A protein surface that mixes charged, polar and nonpolar side chains poses a double problem: a binder must cover the nonpolar patches while compensating the polar groups for the water they lose. The site studied on 7,8-dihydroneopterin aldolase from Alteromonadaceae was such a surface, formed mainly by two helices and neighbouring loops. The binder was an antibody Fv, edited by a script. All structures and effects on binding were computed predictions, presumably reasonable but never measured.

The target sequence was: MDKIIIQGLEVKSLIGVYDWERKAKQALLIDIELNVDLSVAAKSDNVSDTIDYAALALAVEEIANNSEFQLLEALASHIIEHLLSYQGVENAKLAITKPNILPNAVAVTVELSRESN

The starting Fv was: VH: EVQLVESGGGLVQPGGSLRLSCAASGLLGDFYIMRWVRQAPGKGLEWVSLINSFGQIKYADSVKGRFIISRHNSKNILYLQMNSLRAEDTAVYFCARRDYLTLEDVWGQGTAVTVSA VL: DIQLTQSPSFLSASVGDRVTITCRASQGIGRFLAWYQQKPGRAPKLLIYAASRLQSGVPSRFSGSGSGTVFTLTISSLQPEDFATYYCQQSENTPWTFGQGTKLEIK

Residues were numbered sequentially along each chain, without an antibody scheme. Initially, the third heavy-chain loop reached both target helices, the second lay against target Asn66 to Phe69, and the light chain met target Lys25, Leu58, Glu61 and Asn65.

The first trial applied heavy-chain Phe31Val+Leu103Phe to the starting design, where Phe31 touched target Glu81 and His82, and Leu103 touched target Ala55. There was reason to expect stronger binding, and the pair entered the running best. Val31 met target Ile63 and His82, Phe103 covered target Ala55, Leu58 and Ala59, and light-chain Tyr49 also reached that leucine. Fuller burial of this nonpolar patch plausibly helped, although neither edit was isolated.

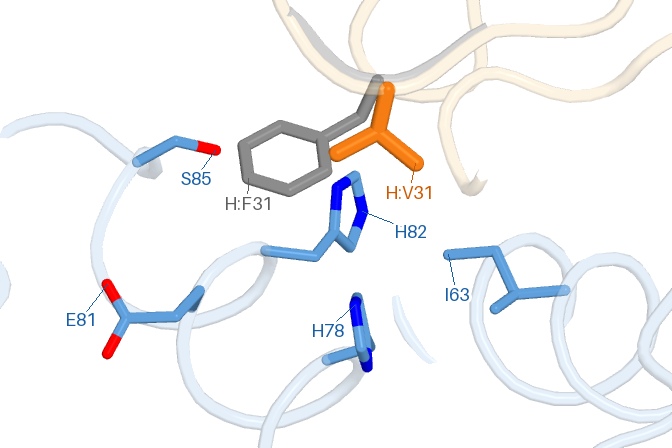
Heavy-chain Phe31Val near target Ile63, Glu81 and His82, with the old side chain gray, the new one orange and target residues blue. These views use one predicted model apiece and draw its polar contacts as dashes; only those that persist from model to model count as bonds in the text.

Light-chain Trp96Leu next replaced a ring that only grazed target Asn66. It likely disfavored complex formation and was dropped. The leucine made no lasting target contact, while heavy-chain Ile33 and Gln56 lost target Asn66 and Phe69, respectively. The tryptophan may have supported the neighbouring loops.

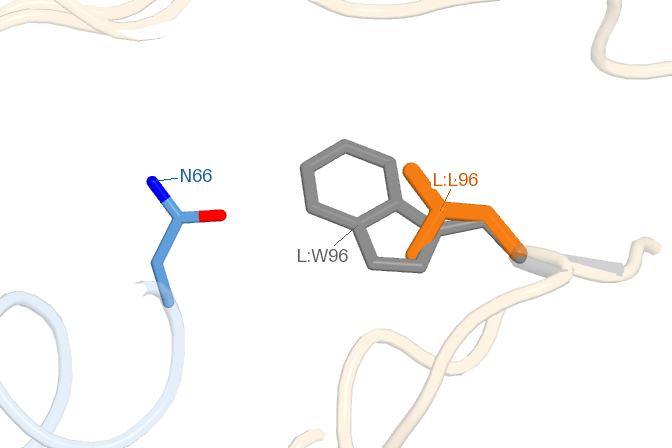
Light-chain Trp96Leu beside target Asn66.

The third trial combined heavy-chain Val31Phe+Tyr32Phe+Gln56Glu with light-chain Phe32Tyr. Heavy-chain Val31 had touched target Ile63 and His82, Tyr32 nothing consistently, and Gln56 target Ser67 to Phe69; light-chain Phe32 had rested on target Glu61, Glu62 and Asn65. When these edits were modeled, the complex was greatly destabilized, and they were discarded. No reliable binding arrangement emerged, so contacts could not single out a cause.

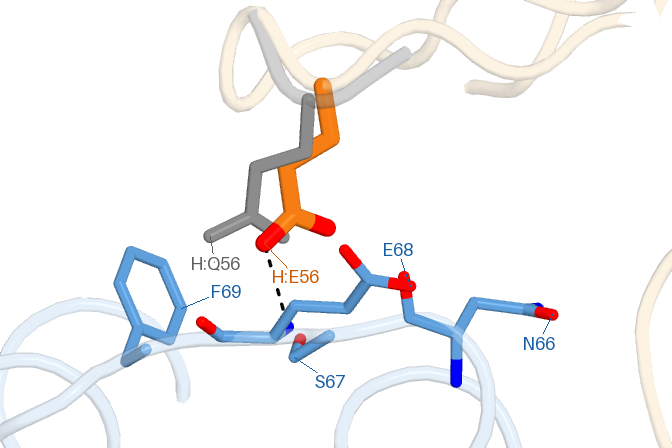
Heavy-chain Gln56Glu beside target Asn66 to Phe69.

Heavy-chain Ile57Thr+Tyr100Ala+Phe103Ala was then tried with light-chain Arg53Asp. Tyr100 had lain against target Glu62 and Ile63 and hydrogen-bonded to Asn66, while Phe103 covered the nonpolar patch. Ile57 had only brushed target Glu68, and Arg53 target Ala54, Ala55 and Leu58. The set sharply weakened predicted binding and was rejected. The Fv could not be placed with confidence, perhaps because two methyl groups could not fill the space left by two rings.

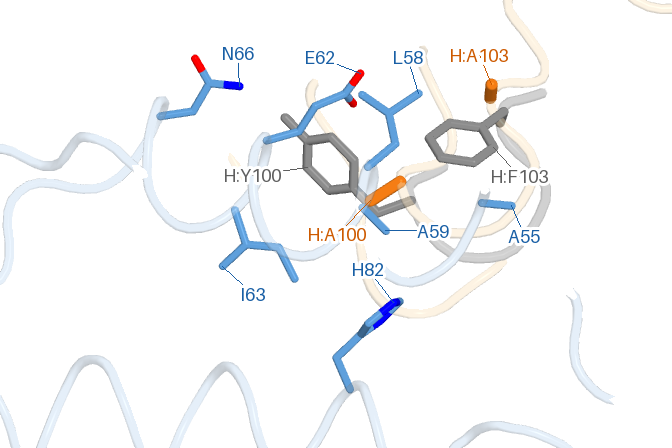
Heavy-chain Tyr100Ala+Phe103Ala near target Ala55, Leu58, Glu62 and Asn66.

The fifth trial paired heavy-chain Leu101Ile with light-chain Ser91Gln. The leucine had contacted target His82 and Tyr86, and the serine backbone had hydrogen-bonded to target Asn65. Binding was expected to be much weaker, so the running best stood. Gln91 kept the backbone bond, and Ile101 kept target His82 but lost Tyr86. Altered branching or crowding by glutamine may have contributed, but the contacts hardly explained so large a loss.

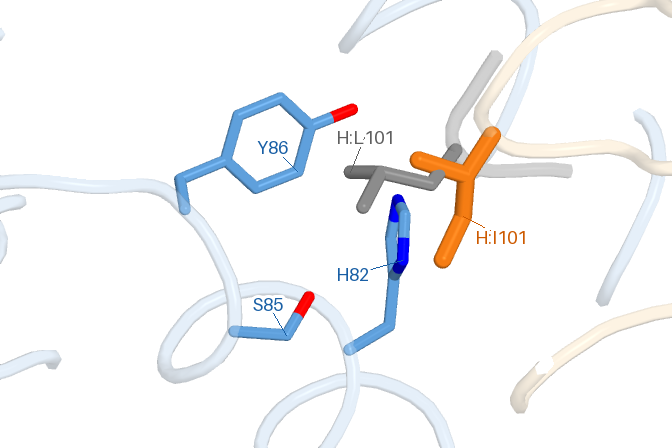
Heavy-chain Leu101Ile near target His82, Ser85 and Tyr86.

Heavy-chain Gln56Glu was next tested alone, replacing an amide that lay along target Ser67 to Phe69 and hydrogen-bonded to the Glu68 backbone. It likely disfavored complex formation and was not kept. The glutamate added a bond to the target Phe69 backbone, and contacts were gained elsewhere, but heavy-chain Asn52 lost its bond to the target Asn66 backbone. Placing negative charge beside target Glu68 probably outweighed the gains.

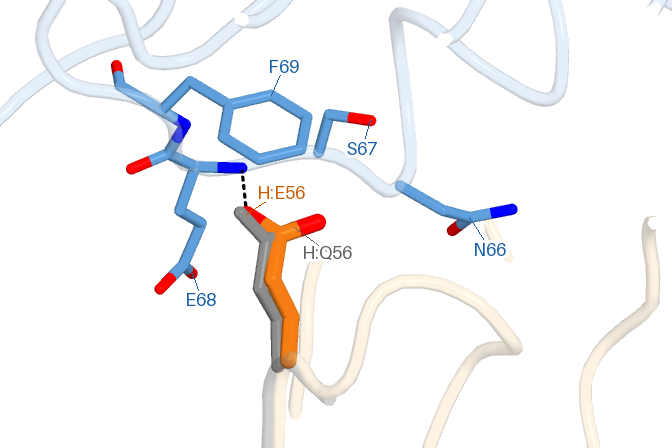
Heavy-chain Gln56Glu with target Ser67, Glu68 and Phe69.

The seventh trial, heavy-chain Asn52His, changed the residue bonded to the target Asn66 backbone. The modeled complex was destabilized, and asparagine was retained. Histidine preserved the bond and pressed against target Asn66, but heavy-chain Ile33 lost its own contact there, suggesting that the ring crowded its neighbour.

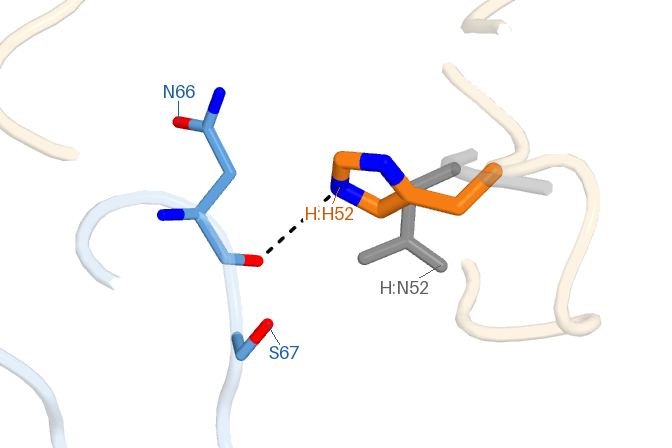
Heavy-chain Asn52His beside target Asn66 and Ser67.

Light-chain Phe32Ile replaced the ring lying across target Glu61, Glu62 and Asn65. It greatly weakened predicted binding and was discarded. No dependable arrangement remained to inspect, but a branched side chain presumably fitted this helix face less well than a flat phenyl ring.

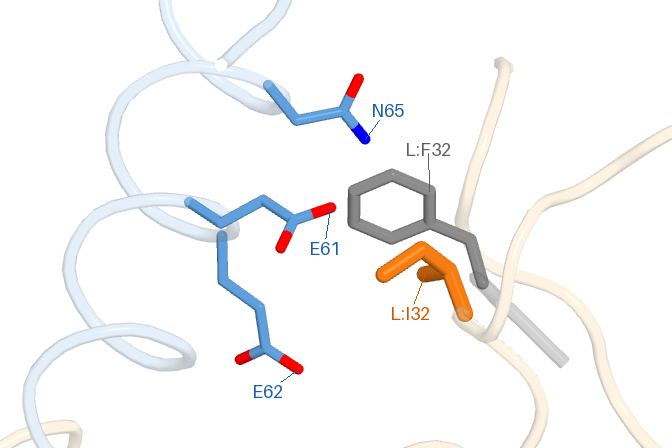
Light-chain Phe32Ile near target Glu61, Glu62 and Asn65.

Light-chain Phe32Leu+Arg53Lys altered the same ring together with the arginine at the edge of the target's nonpolar patch. There was reason to expect far weaker binding, and neither edit was kept. Again the Fv had no credible placement. Together with the isoleucine and tyrosine variants, this suggested a specific preference for phenylalanine, although only isoleucine had been tested alone.

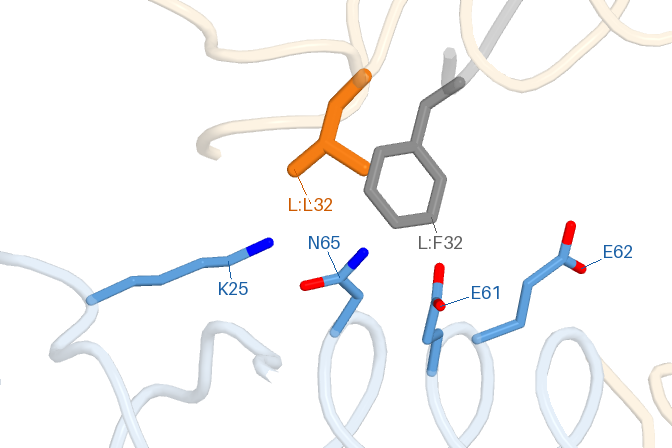
Light-chain Phe32Leu near target Lys25, Glu61, Glu62 and Asn65.

The tenth trial introduced heavy-chain Arg98Leu+Tyr100Val+Leu101Val+Phe103Tyr. Arg98 had formed a salt bridge with target Glu62, while the other three spanned both helices, including target Ala55, Ile63, Asn66 and Tyr86. The combination likely disfavored complex formation and was set aside. Leu98 made no steady contact, Val100 reached only target Ala59 and Glu62, Val101 only target His82, and Tyr103 only target Leu58. Thinner coverage and lost polar bonds probably shared responsibility.

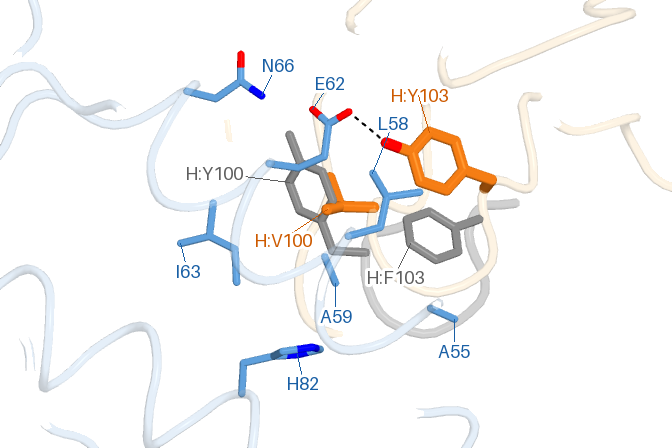
Heavy-chain Tyr100Val+Phe103Tyr near target Leu58, Ala59, Glu62 and Asn66.

Heavy-chain Tyr100Ala alone then changed the residue touching target Glu62, Ile63 and Asn66. When it was modeled, the complex was strongly destabilized, leaving the running best in place. Alanine merely skimmed target Ala59 and Glu62, heavy-chain Val31 lost both its contacts, and heavy-chain Gln56 lost target Phe69. A large ring here apparently helped seat the other loops.

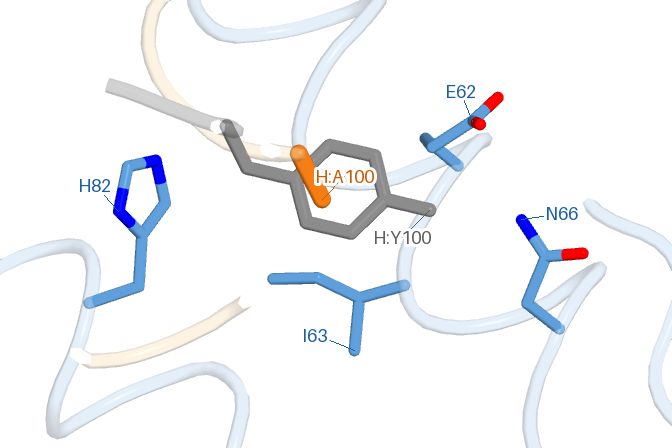
Heavy-chain Tyr100Ala near target Glu62, Ile63, Asn66 and His82.

The twelfth trial, heavy-chain Arg98Tyr, replaced the salt-bridge partner of target Glu62. It strengthened predicted binding and joined the running best. Tyrosine both hydrogen-bonded to that glutamate and lay against it. A phenol may have satisfied the carboxylate at a lower desolvation cost than arginine, whereas the earlier leucine had offered no donor.

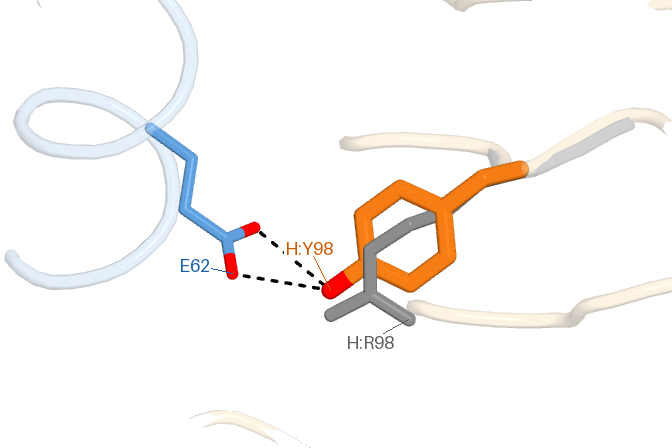
Heavy-chain Arg98Tyr beside target Glu62.

Heavy-chain Val31Phe+Tyr100Trp+Leu101Arg followed, with light-chain Arg53Asn. Val31 had touched target Ile63 and His82; Tyr100, target Glu62, Ile63 and Asn66; Leu101, target His82 and Tyr86; and Arg53, target Leu58. Binding was expected to be stronger, and all four edits were carried forward. Trp100 covered the same residues as tyrosine and bonded through its backbone to target His82, while Arg101 kept the leucine's contacts and added a hydrogen bond to target Ser85. Phe31 returned to target Glu81 and His82, Asn53 scarcely reached target Leu58, and heavy-chain Asn52 gained a bond to target Asn66. Adding polar bonds while preserving central packing plausibly helped, though no single edit could be credited.

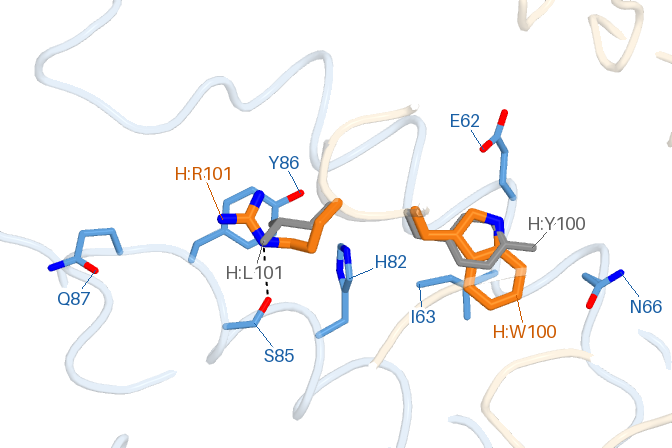
Heavy-chain Tyr100Trp+Leu101Arg near target Glu62, Asn66, His82, Ser85 and Tyr86.

The next trial paired heavy-chain Gln56His with light-chain Asn93Asp. The glutamine had lain along target Ser67 to Phe69, and the asparagine had grazed target Lys25. The pair likely left complex formation essentially unaffected and was not adopted. His56 reproduced the glutamine's contacts and Asp93 formed a salt bridge with target Lys25, but heavy-chain Asn52 lost its bond to target Asn66. Gain and loss may have cancelled.

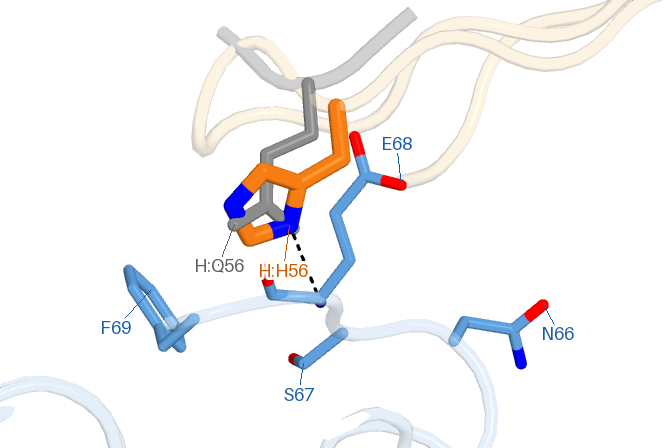
Heavy-chain Gln56His beside target Asn66 to Phe69.

Heavy-chain Asn52Ser+Trp100Ile+Phe103Met was combined with light-chain Phe32Asn. Asn52 had bonded to target Asn66, and the three rings had lined the target helix from Ala55 to Asn66. The edits greatly weakened predicted binding and were rejected. No trustworthy complex emerged, plausibly because so much aromatic surface was removed at once.

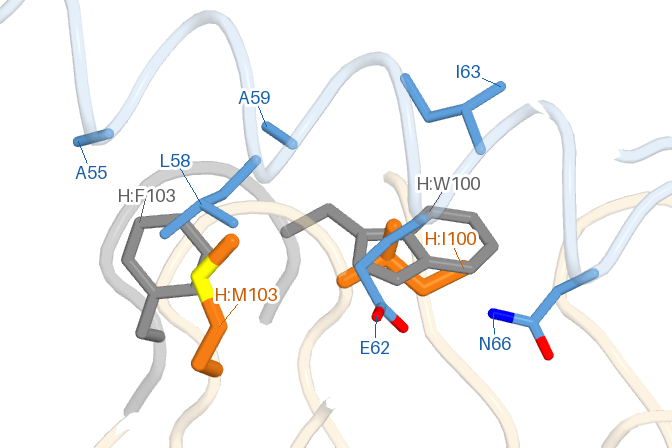
Heavy-chain Trp100Ile+Phe103Met near target Leu58, Glu62, Ile63 and Asn66.

The best design overall came from the thirteenth trial and was predicted to bind far better than the start, with a confidently modeled interface. It carried heavy-chain Arg98Tyr+Tyr100Trp+Leu101Arg+Leu103Phe and light-chain Arg53Asn, heavy-chain position 31 having reverted to phenylalanine.

Its sequence was: VH: EVQLVESGGGLVQPGGSLRLSCAASGLLGDFYIMRWVRQAPGKGLEWVSLINSFGQIKYADSVKGRFIISRHNSKNILYLQMNSLRAEDTAVYFCARYDWRTFEDVWGQGTAVTVSA VL: DIQLTQSPSFLSASVGDRVTITCRASQGIGRFLAWYQQKPGRAPKLLIYAASNLQSGVPSRFSGSGSGTVFTLTISSLQPEDFATYYCQQSENTPWTFGQGTKLEIK

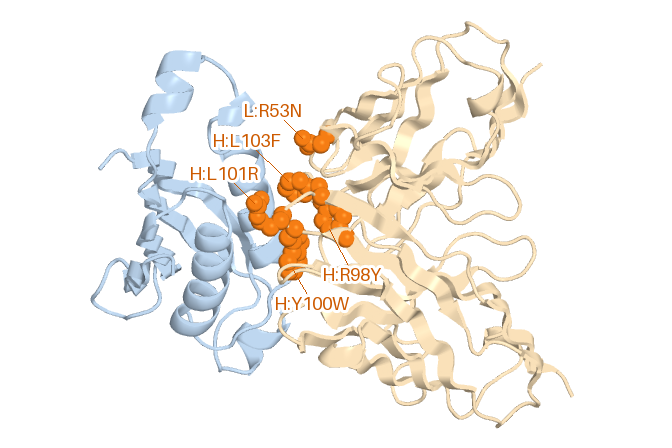
The whole final complex, with the target pale blue, the binder pale orange and side chains differing from the start as orange spheres.

The predictions favored a row of aromatic side chains along one target helix: heavy-chain Phe103 over target Ala55, Leu58 and Ala59, a large ring at heavy-chain 100 over target Glu62, Ile63 and Asn66, and light-chain Phe32 against target Glu61, Glu62 and Asn65. At heavy-chain 98, a hydrogen-bonding tyrosine was preferred to a salt-bridging arginine. On the other helix, the favored designs reached both target His82 and Tyr86 from heavy-chain 101, using leucine or arginine. Beside the target loop, the predictions favored a compact amide at heavy-chain 52 and a neutral hydrogen-bonding residue at heavy-chain 56. They argued against negative charge there, next to target Glu68, against shrinking heavy-chain 100, and against aliphatic replacements for light-chain Phe32 or Trp96.